Biochemist: The target is the putative esterase AF_2264, with this sequence: MRCSVTKFFCSTAKKSQMVERVKDYMYKNDKLFELLDARILEMKEGYAKVEMVVKKEHLNAANVCHGGIIFSLADLAFALASNSHGKLALAIEVSITYMKAAYEGEKLVAEAKEVNLGNKTATYLMEVKNSANKLIALAKGTVYRVNEDFPPTS

Our starting design is a 93-residue minibinder: DFNFLAELRNLMEFAEDIAEDLAEMLRTGESGLSRREIRELMRELRAIRREMRREKRSYQRAVARYGRADDALYSARYQSIFARLMAIALRLE

Modelled complex:
């Protein structure tokens, strides 16, 4: 008897379960979610979408959303996407370009997409958009993939 | 949103499992399929695996060139590849 069909569905279910374990662990334990008052809209292997609403404590001296806050939201999406495979991924490089200001009360959505997955490194593109679907920022990040399970098993 | 690269990687793993089954059937002779039928399926599988690699590169080039890829197009290509792999796998049951 051949089991490739069974293996495919078992493997797919196992990968979906891993994504949910990473999602739950990071939401509970990564305090940046509380700092930003951010939530996860969607997560899949190599993909994540997170949102926040710009609050008064997120503003810079010019009364627009601080670039560091925009970066932090993109970084949350990046961390979710890069760790989604159950292998610890540590950021080694991120570059960001800011396109538009964001203002108090605006909803921001960061999306991270995997564009390359290697044994030791992986690369992601991130977009931050407002509710009018305008590009606020664009980023690219690279992780080093450690040979270590994530989340921790114990 | 449809994550083409992740879904395609799942299909590449599926194709690897099918390839292992075909190789074992050829080695042991334990199969309801003739040697000719097994070789035909192996040939078809190799073509599908080449197509998957081509589609991966096509997707990556589209993202690099245009900042995005056409989700409907790549979803349709995924579904076609999945159906063909499943058809082979079910022949081995």
């Amino acid at each position: 008897m051949r089991c490739s069909v069974t293996k495919f569905f078992c493997s797919t279910a196992k990968k979906s379960q891993m994504v949910e374990r990473v999602k739950d662990y990071m939401y509970k334990n990564d305090k940046l979610f509380e700092l930003l008052d951010a939530r996860i809209l969607e997560m899949k292997e190599g993909y994540a979408k997170v949102e926040m609403v710009v609050k008064k404590e997120h503003l810079n001296a010019a009364n627009v959303c601080h670039g560091g806050i925009i970066f932090s939201l993109a970084d949350l999406a990046f961390a979710l996407a890069s760790n989604s495979h159950g292998k610890l991924a540590l950021a080694i490089e991120v570059s960001i370009t800011y396109m538009k200001a964001a203002y108090e009360g605006e909803k921001l959505v960061a999306e991270a997409k995997e564009v390359n997955l290697g044994n030791k490194t992986a690369t992601y593109l991130m977009e931050v958009k407002n509710s009018a679907n305008k590009l606020i920022a664009l980023a690219k990040g690279t992780v080093y993939r450690v040979n270590e399970d994530f989340p921790p098993t114990s | 949103d449809f994550n083409f690269l992740a879904e395609l990687r799942n299909l590449m793993e599926f194709a690897e499992d099918i390839a292992e089954d075909l190789a074992e059937m050829l080695r042991t002779g334990e199969s309801g399929l003739s040697r000719r039928e097994i070789r035909e399926l192996m040939r078809e599988l190799r073509a599908i695996r080449r197509e998957m690699r081509r589609e991966k590169r096509s997707y990556q080039r589209a993202v690099a060139r245009y900042g995005r890829a056409d989700d409907a197009l790549y979803s349709a290509r995924y579904q076609s590849i999945f159906a063909r792999l499943m058809a082979i796998a079910l022949r081995l049951e």

Where does it sit?

Structural biologist: Its three helices meet a site combining the target's N-terminal helical region with strands around target Y47 and V115. All structures and outcomes here are computed predictions, not measurements.

Biochemist: Binder N10 and D21, in the first helix, hydrogen-bond to target K15 and S4, respectively. Would N10D+D21E help or hurt?

Structural biologist: Hurt, by prediction, and the variant has no reliable placement. The added charge or the longer acid may disturb those bonds. The starting design remains the incumbent, which each variant builds on until a better one replaces it.

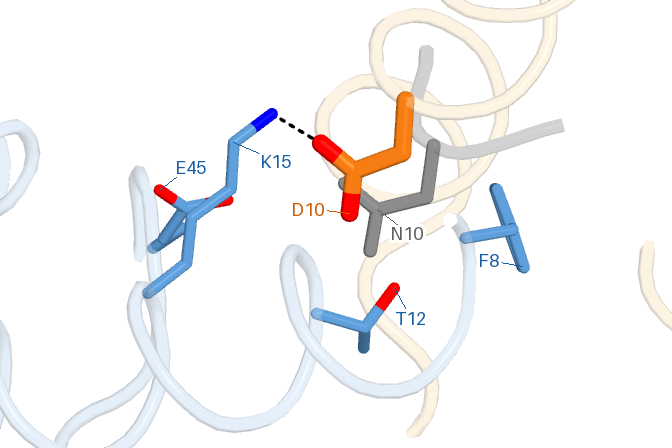
N10D near target F8, K15 and E45, with the old side chain gray, the new one orange and target residues blue. Here and below, any dashes link polar atoms that lie close in one sampled model; the discussion ignores those that don't recur across predictions.

Biochemist: The binder's terminal E93 only grazes target R2 and V5. Does E93Q outperform the incumbent?

Structural biologist: No, they are predicted to perform alike, so it isn't kept. Glutamine makes no lasting contact, suggesting that this charge matters little.

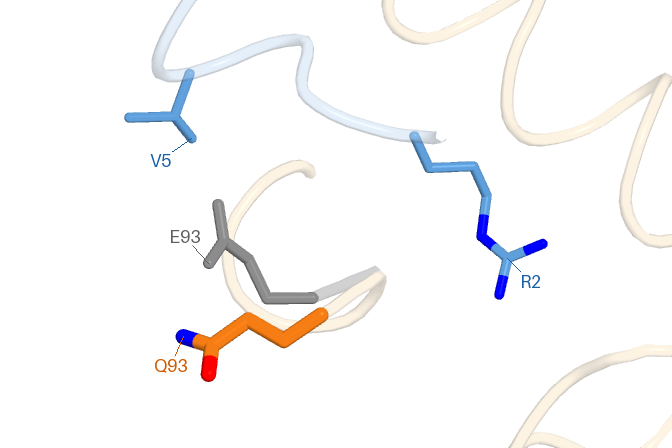
E93Q beside target R2 and V5.

Biochemist: Binder F2, in the opening loop, brushes target K44. Does changing both ends with F2T+E93Q weaken binding?

Structural biologist: Predicted binding is stronger, in fact, and both mutations carry forward. The threonine lightly touches target Y47, and the glutamine target M1. Since E93Q alone is neutral, removing the bulky ring probably matters, though these faint contacts don't explain the gain.

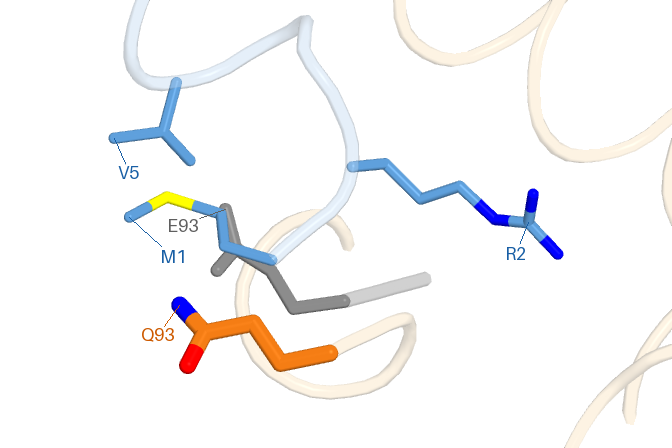
E93Q with target M1, R2 and V5.

Biochemist: Binder E13 forms a salt bridge with target K15, while M86, in the binder's third helix, rests against target V5 and F9. Does E13Y+M86F make it less effective?

Structural biologist: Yes, far less by prediction, with no dependable bound arrangement. Tyrosine gives up the charge pairing, and rigid phenylalanine may fit poorly where methionine can flex. Either could be responsible.

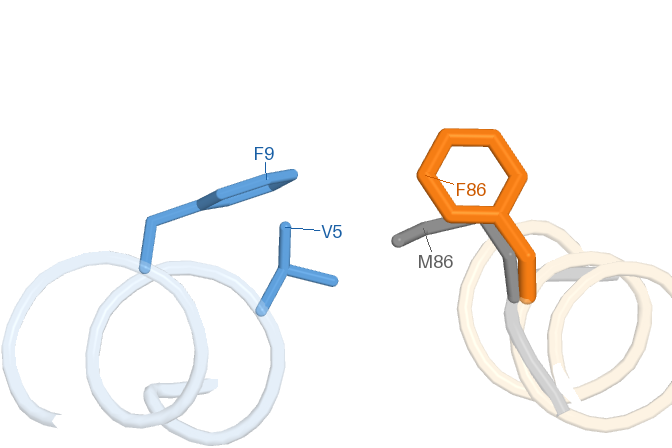
M86F, overlaid on the earlier design's pose, near target V5 and F9.

Biochemist: Binder L11 lies against target F8, and Q60, in the binder's second helix, hydrogen-bonds to the backbone of target V115. Does L11A+Q60R undermine the incumbent?

Structural biologist: Yes, predicted binding suffers badly, and the placement becomes uncertain. Alanine probably leaves the target ring less covered, while arginine may be too long to preserve the backbone bond.

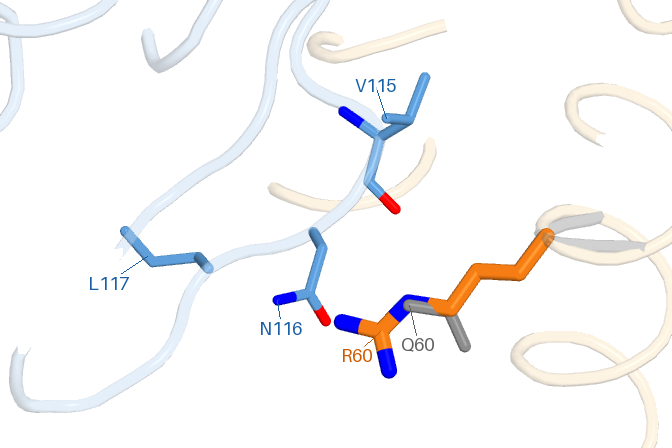
Q60R, superimposed on the earlier pose, with target V115, N116 and L117.

Biochemist: Binder T2 skims target Y47, and binder L5 nestles against target V115. Would T2W+L5K help or hurt?

Structural biologist: Hurt greatly, in the prediction, which finds no convincing complex. Lysine puts a charge at a hydrophobic contact, and tryptophan returns bulk to the loop; both are plausible costs.

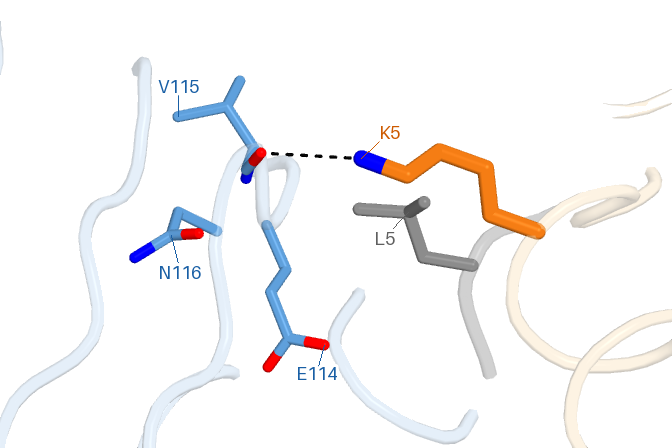
L5K beside target E114, V115 and N116.

Biochemist: L5V+A23E changes that same leucine and a first-helix alanine with no persistent target contact. Does it outperform the incumbent?

Structural biologist: Yes, it is predicted to, and it becomes the incumbent. The valine still meets target V115. Binder N3 gains contacts with target Y47 and the E45 backbone, and binder D17 with target K7. A smaller hydrophobic side chain may let the neighbouring loop settle, although A23E could contribute.

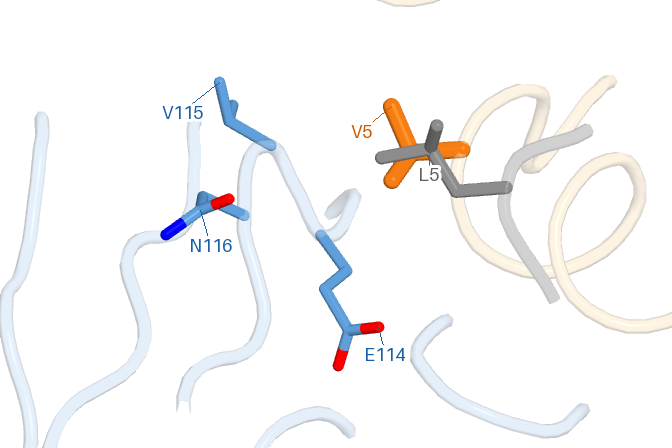
L5V with target E114, V115 and N116.

Biochemist: Binder T2 now grazes target Y47 and K113, and binder N10 hydrogen-bonds to target K15 and E45. Does T2F+N10E make a weaker binder?

Structural biologist: Yes, a much weaker one, as modelled. Phenylalanine only brushes target K113. Glutamate lies against target K15 but close to target E45, so repulsion probably replaces favorable hydrogen bonding. Restoring the phenylalanine may cost something too.

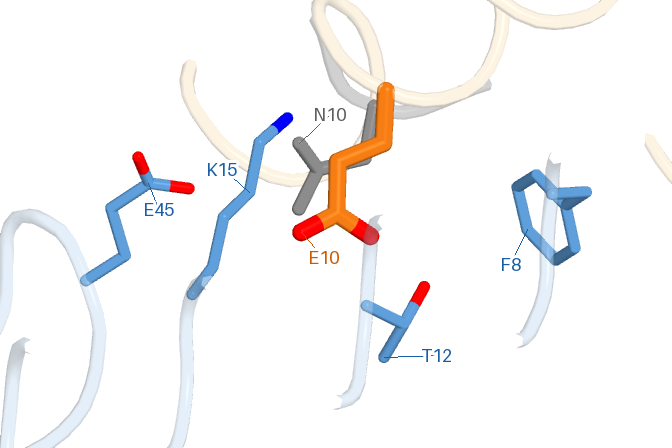
N10E among target F8, T12, K15 and E45.

Biochemist: Binder loop residue R68 forms a salt bridge with target E127 but sits near target K129. Does R68H render the binder less effective?

Structural biologist: No, it is predicted to be equally effective, and the arginine stays. Histidine scarcely reaches target E127. Losing an attraction and a repulsion together may roughly cancel.

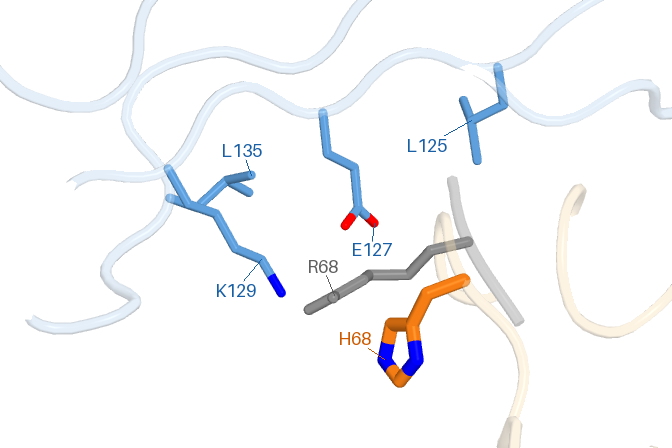
R68H near target L125, E127 and K129.

Biochemist: Binder R9 pairs with the charge of target E114 and leans on target L117. Does R9N+N10I, which also replaces the asparagine bonded to target K15 and E45, undermine the incumbent?

Structural biologist: Yes, severely, and the predicted placement is unreliable. Asparagine cannot form the salt bridge, and isoleucine's side chain cannot hydrogen-bond, so neighbouring polar anchors probably go together.

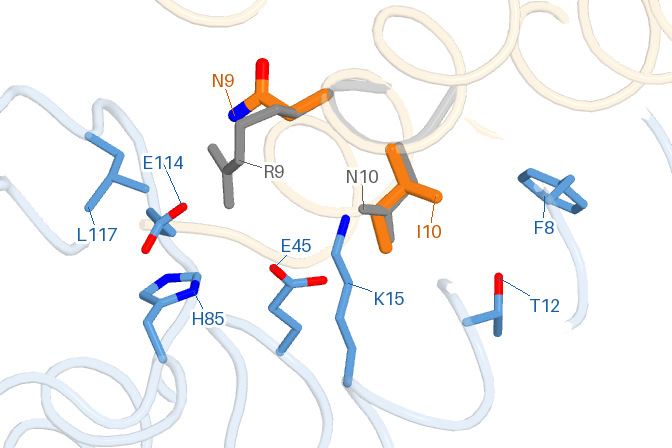
R9N+N10I, overlaid on the earlier pose, with target K15, E45, E114 and L117.

Biochemist: Binder N3 contacts target K44 and Y47 and hydrogen-bonds to the target's E45 backbone. Binder Q60 bonds to target N116 and the V115 backbone. Would N3S+Q60E help or hurt?

Structural biologist: Hurt, as computed. Serine shifts to target G46 and the E114 backbone, while glutamate holds no steady contact. Unlike glutamine, its charged side chain cannot donate a hydrogen bond, which may explain part of the loss.

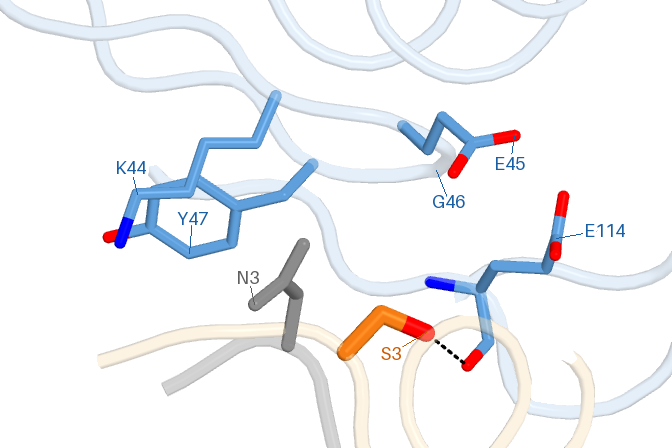
N3S among target E45, G46, Y47 and E114.

Biochemist: Binder Y59 has only glancing contact with target K113 and E114. Does Y59N+Q60M, also replacing that hydrogen-bonding glutamine, outperform the incumbent?

Structural biologist: No, it is predicted to underperform by a wide margin. Asparagine has no stable contact, and methionine rests against target N116 without the hydrogen bonds. Their loss is a likely cost, though losing the tyrosine may matter too.

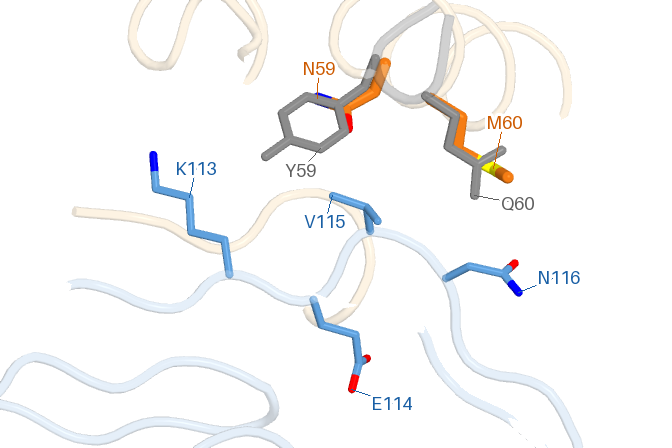
Y59N+Q60M along target K113, E114, V115 and N116.

Biochemist: Binder E7 just reaches target K44, near where binder N3 holds the backbone of target E45. Does N3D+E7R weaken binding?

Structural biologist: Yes, predicted binding is far weaker, with no trustworthy pose. Aspartate loses the amide donor and brings negative charge near target E45, while arginine might repel target K44.

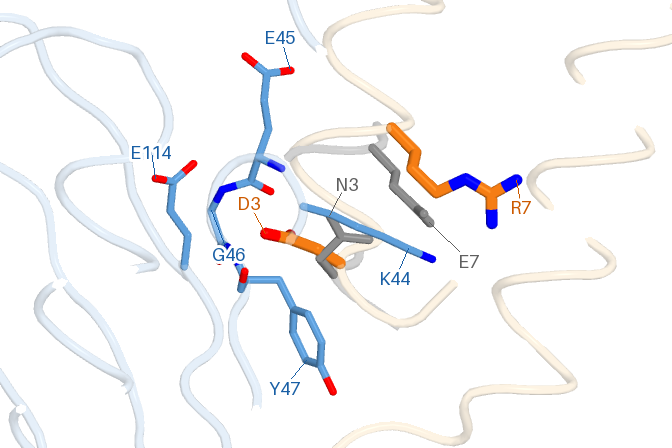
N3D+E7R near target K44, E45 and Y47.

Biochemist: R9W+L92Q replaces the arginine contacting target E114 and L117, plus a third-helix leucine that grazes target M1. Is the binder less effective?

Structural biologist: Yes, less effective by prediction. Tryptophan still lies against target L117, and glutamine still grazes target M1. The missing salt bridge is the likeliest cause, though neither mutation appears alone.

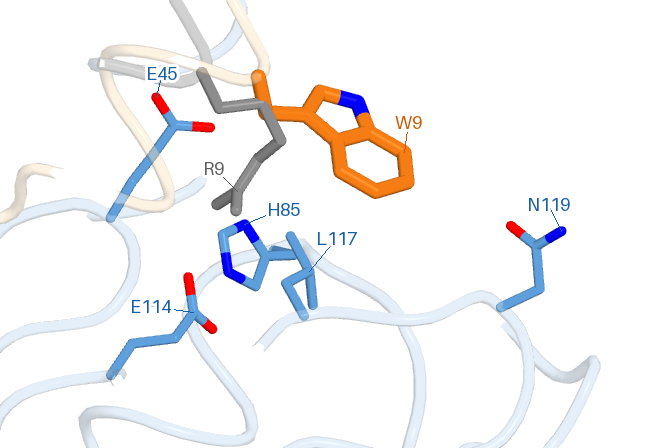
R9W with target H85, E114 and L117.

Biochemist: Does Y59R+R68A undermine the incumbent? It changes the tyrosine skimming target K113 and E114, and the arginine paired with target E127.

Structural biologist: Yes, heavily in the prediction, which cannot place the binder with confidence. Since R68H is tolerated, I suspect the new positive charge near target K113, but alanine need not behave like histidine.

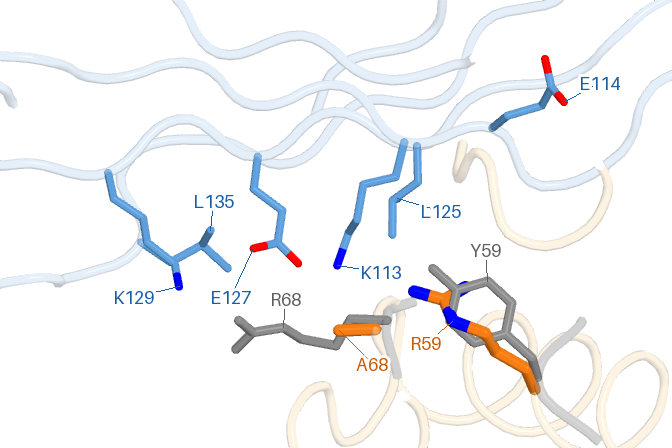
Y59R+R68A, superimposed on the earlier pose, with target K113, E114, E127 and K129.

Biochemist: Binder F82, in the third helix, presses against target F8, and binder Q93 brushes target C3 and V5. Would F82W+Q93I help or hurt?

Structural biologist: Hurt a great deal, as modelled, leaving no credible pose. The larger ring may crowd target F8, although an effect of the hydrophobic terminus can't be excluded.

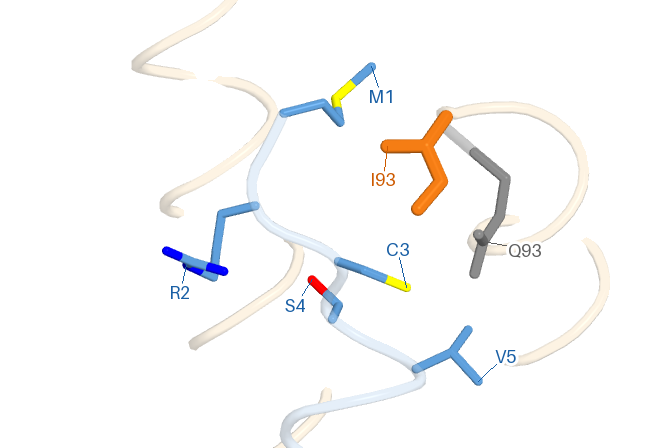
Q93I, overlaid on the earlier pose, near target M1, C3 and V5.

Biochemist: Binder A89, also in the third helix, makes faint contact with target V5. Does A89G outperform the incumbent?

Structural biologist: Yes, predicted binding improves, and the mutation is kept. Glycine's own contact remains faint, but binder M86 now reaches target F8 and binder L90 meets target V5, while binder D17 loses target K7. Glycine usually destabilizes helices, yet removing the methyl group may let this one sit closer.

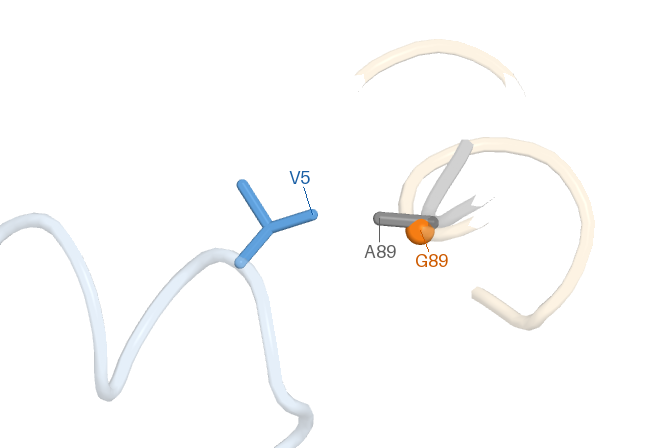
A89G beside target V5.

Biochemist: Which design is best overall?

Structural biologist: The one carrying F2T+L5V+A23E+A89G+E93Q. It has a confidently modelled interface and is predicted to bind far better than the start: DTNFVAELRNLMEFAEDIAEDLEEMLRTGESGLSRREIRELMRELRAIRREMRREKRSYQRAVARYGRADDALYSARYQSIFARLMAIGLRLQ

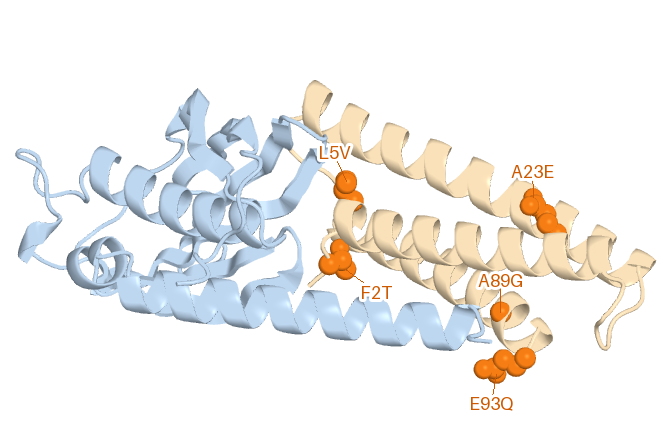
The whole final complex, with the target pale blue, the binder pale orange and side chains that differ from the start as orange spheres.

Biochemist: So what does this target want from a binder?

Structural biologist: The predictions favor hydrophobic cover for target V5, F8 and F9, supplied by binder L11, F14, F82, M86 and L90, with glycine nearby at binder position 89. Target V115 takes compact hydrophobic partners, the binder's V5 and V63.

Around these patches, they favor neutral amides at binder positions 3, 10 and 60, hydrogen-bonding to target K15, E45, V115 and N116. Binder R9 and E13 supply opposite charges for target E114 and K15, and binder D21 hydrogen-bonds to target S4. The salt bridge from binder R68 appears dispensable.

They argue against acids in place of those amides, charge at binder position 5, bulky rings at position 2, and larger side chains at 82 or 86. Those cautions come from paired mutations, so the blame on any single position remains an inference.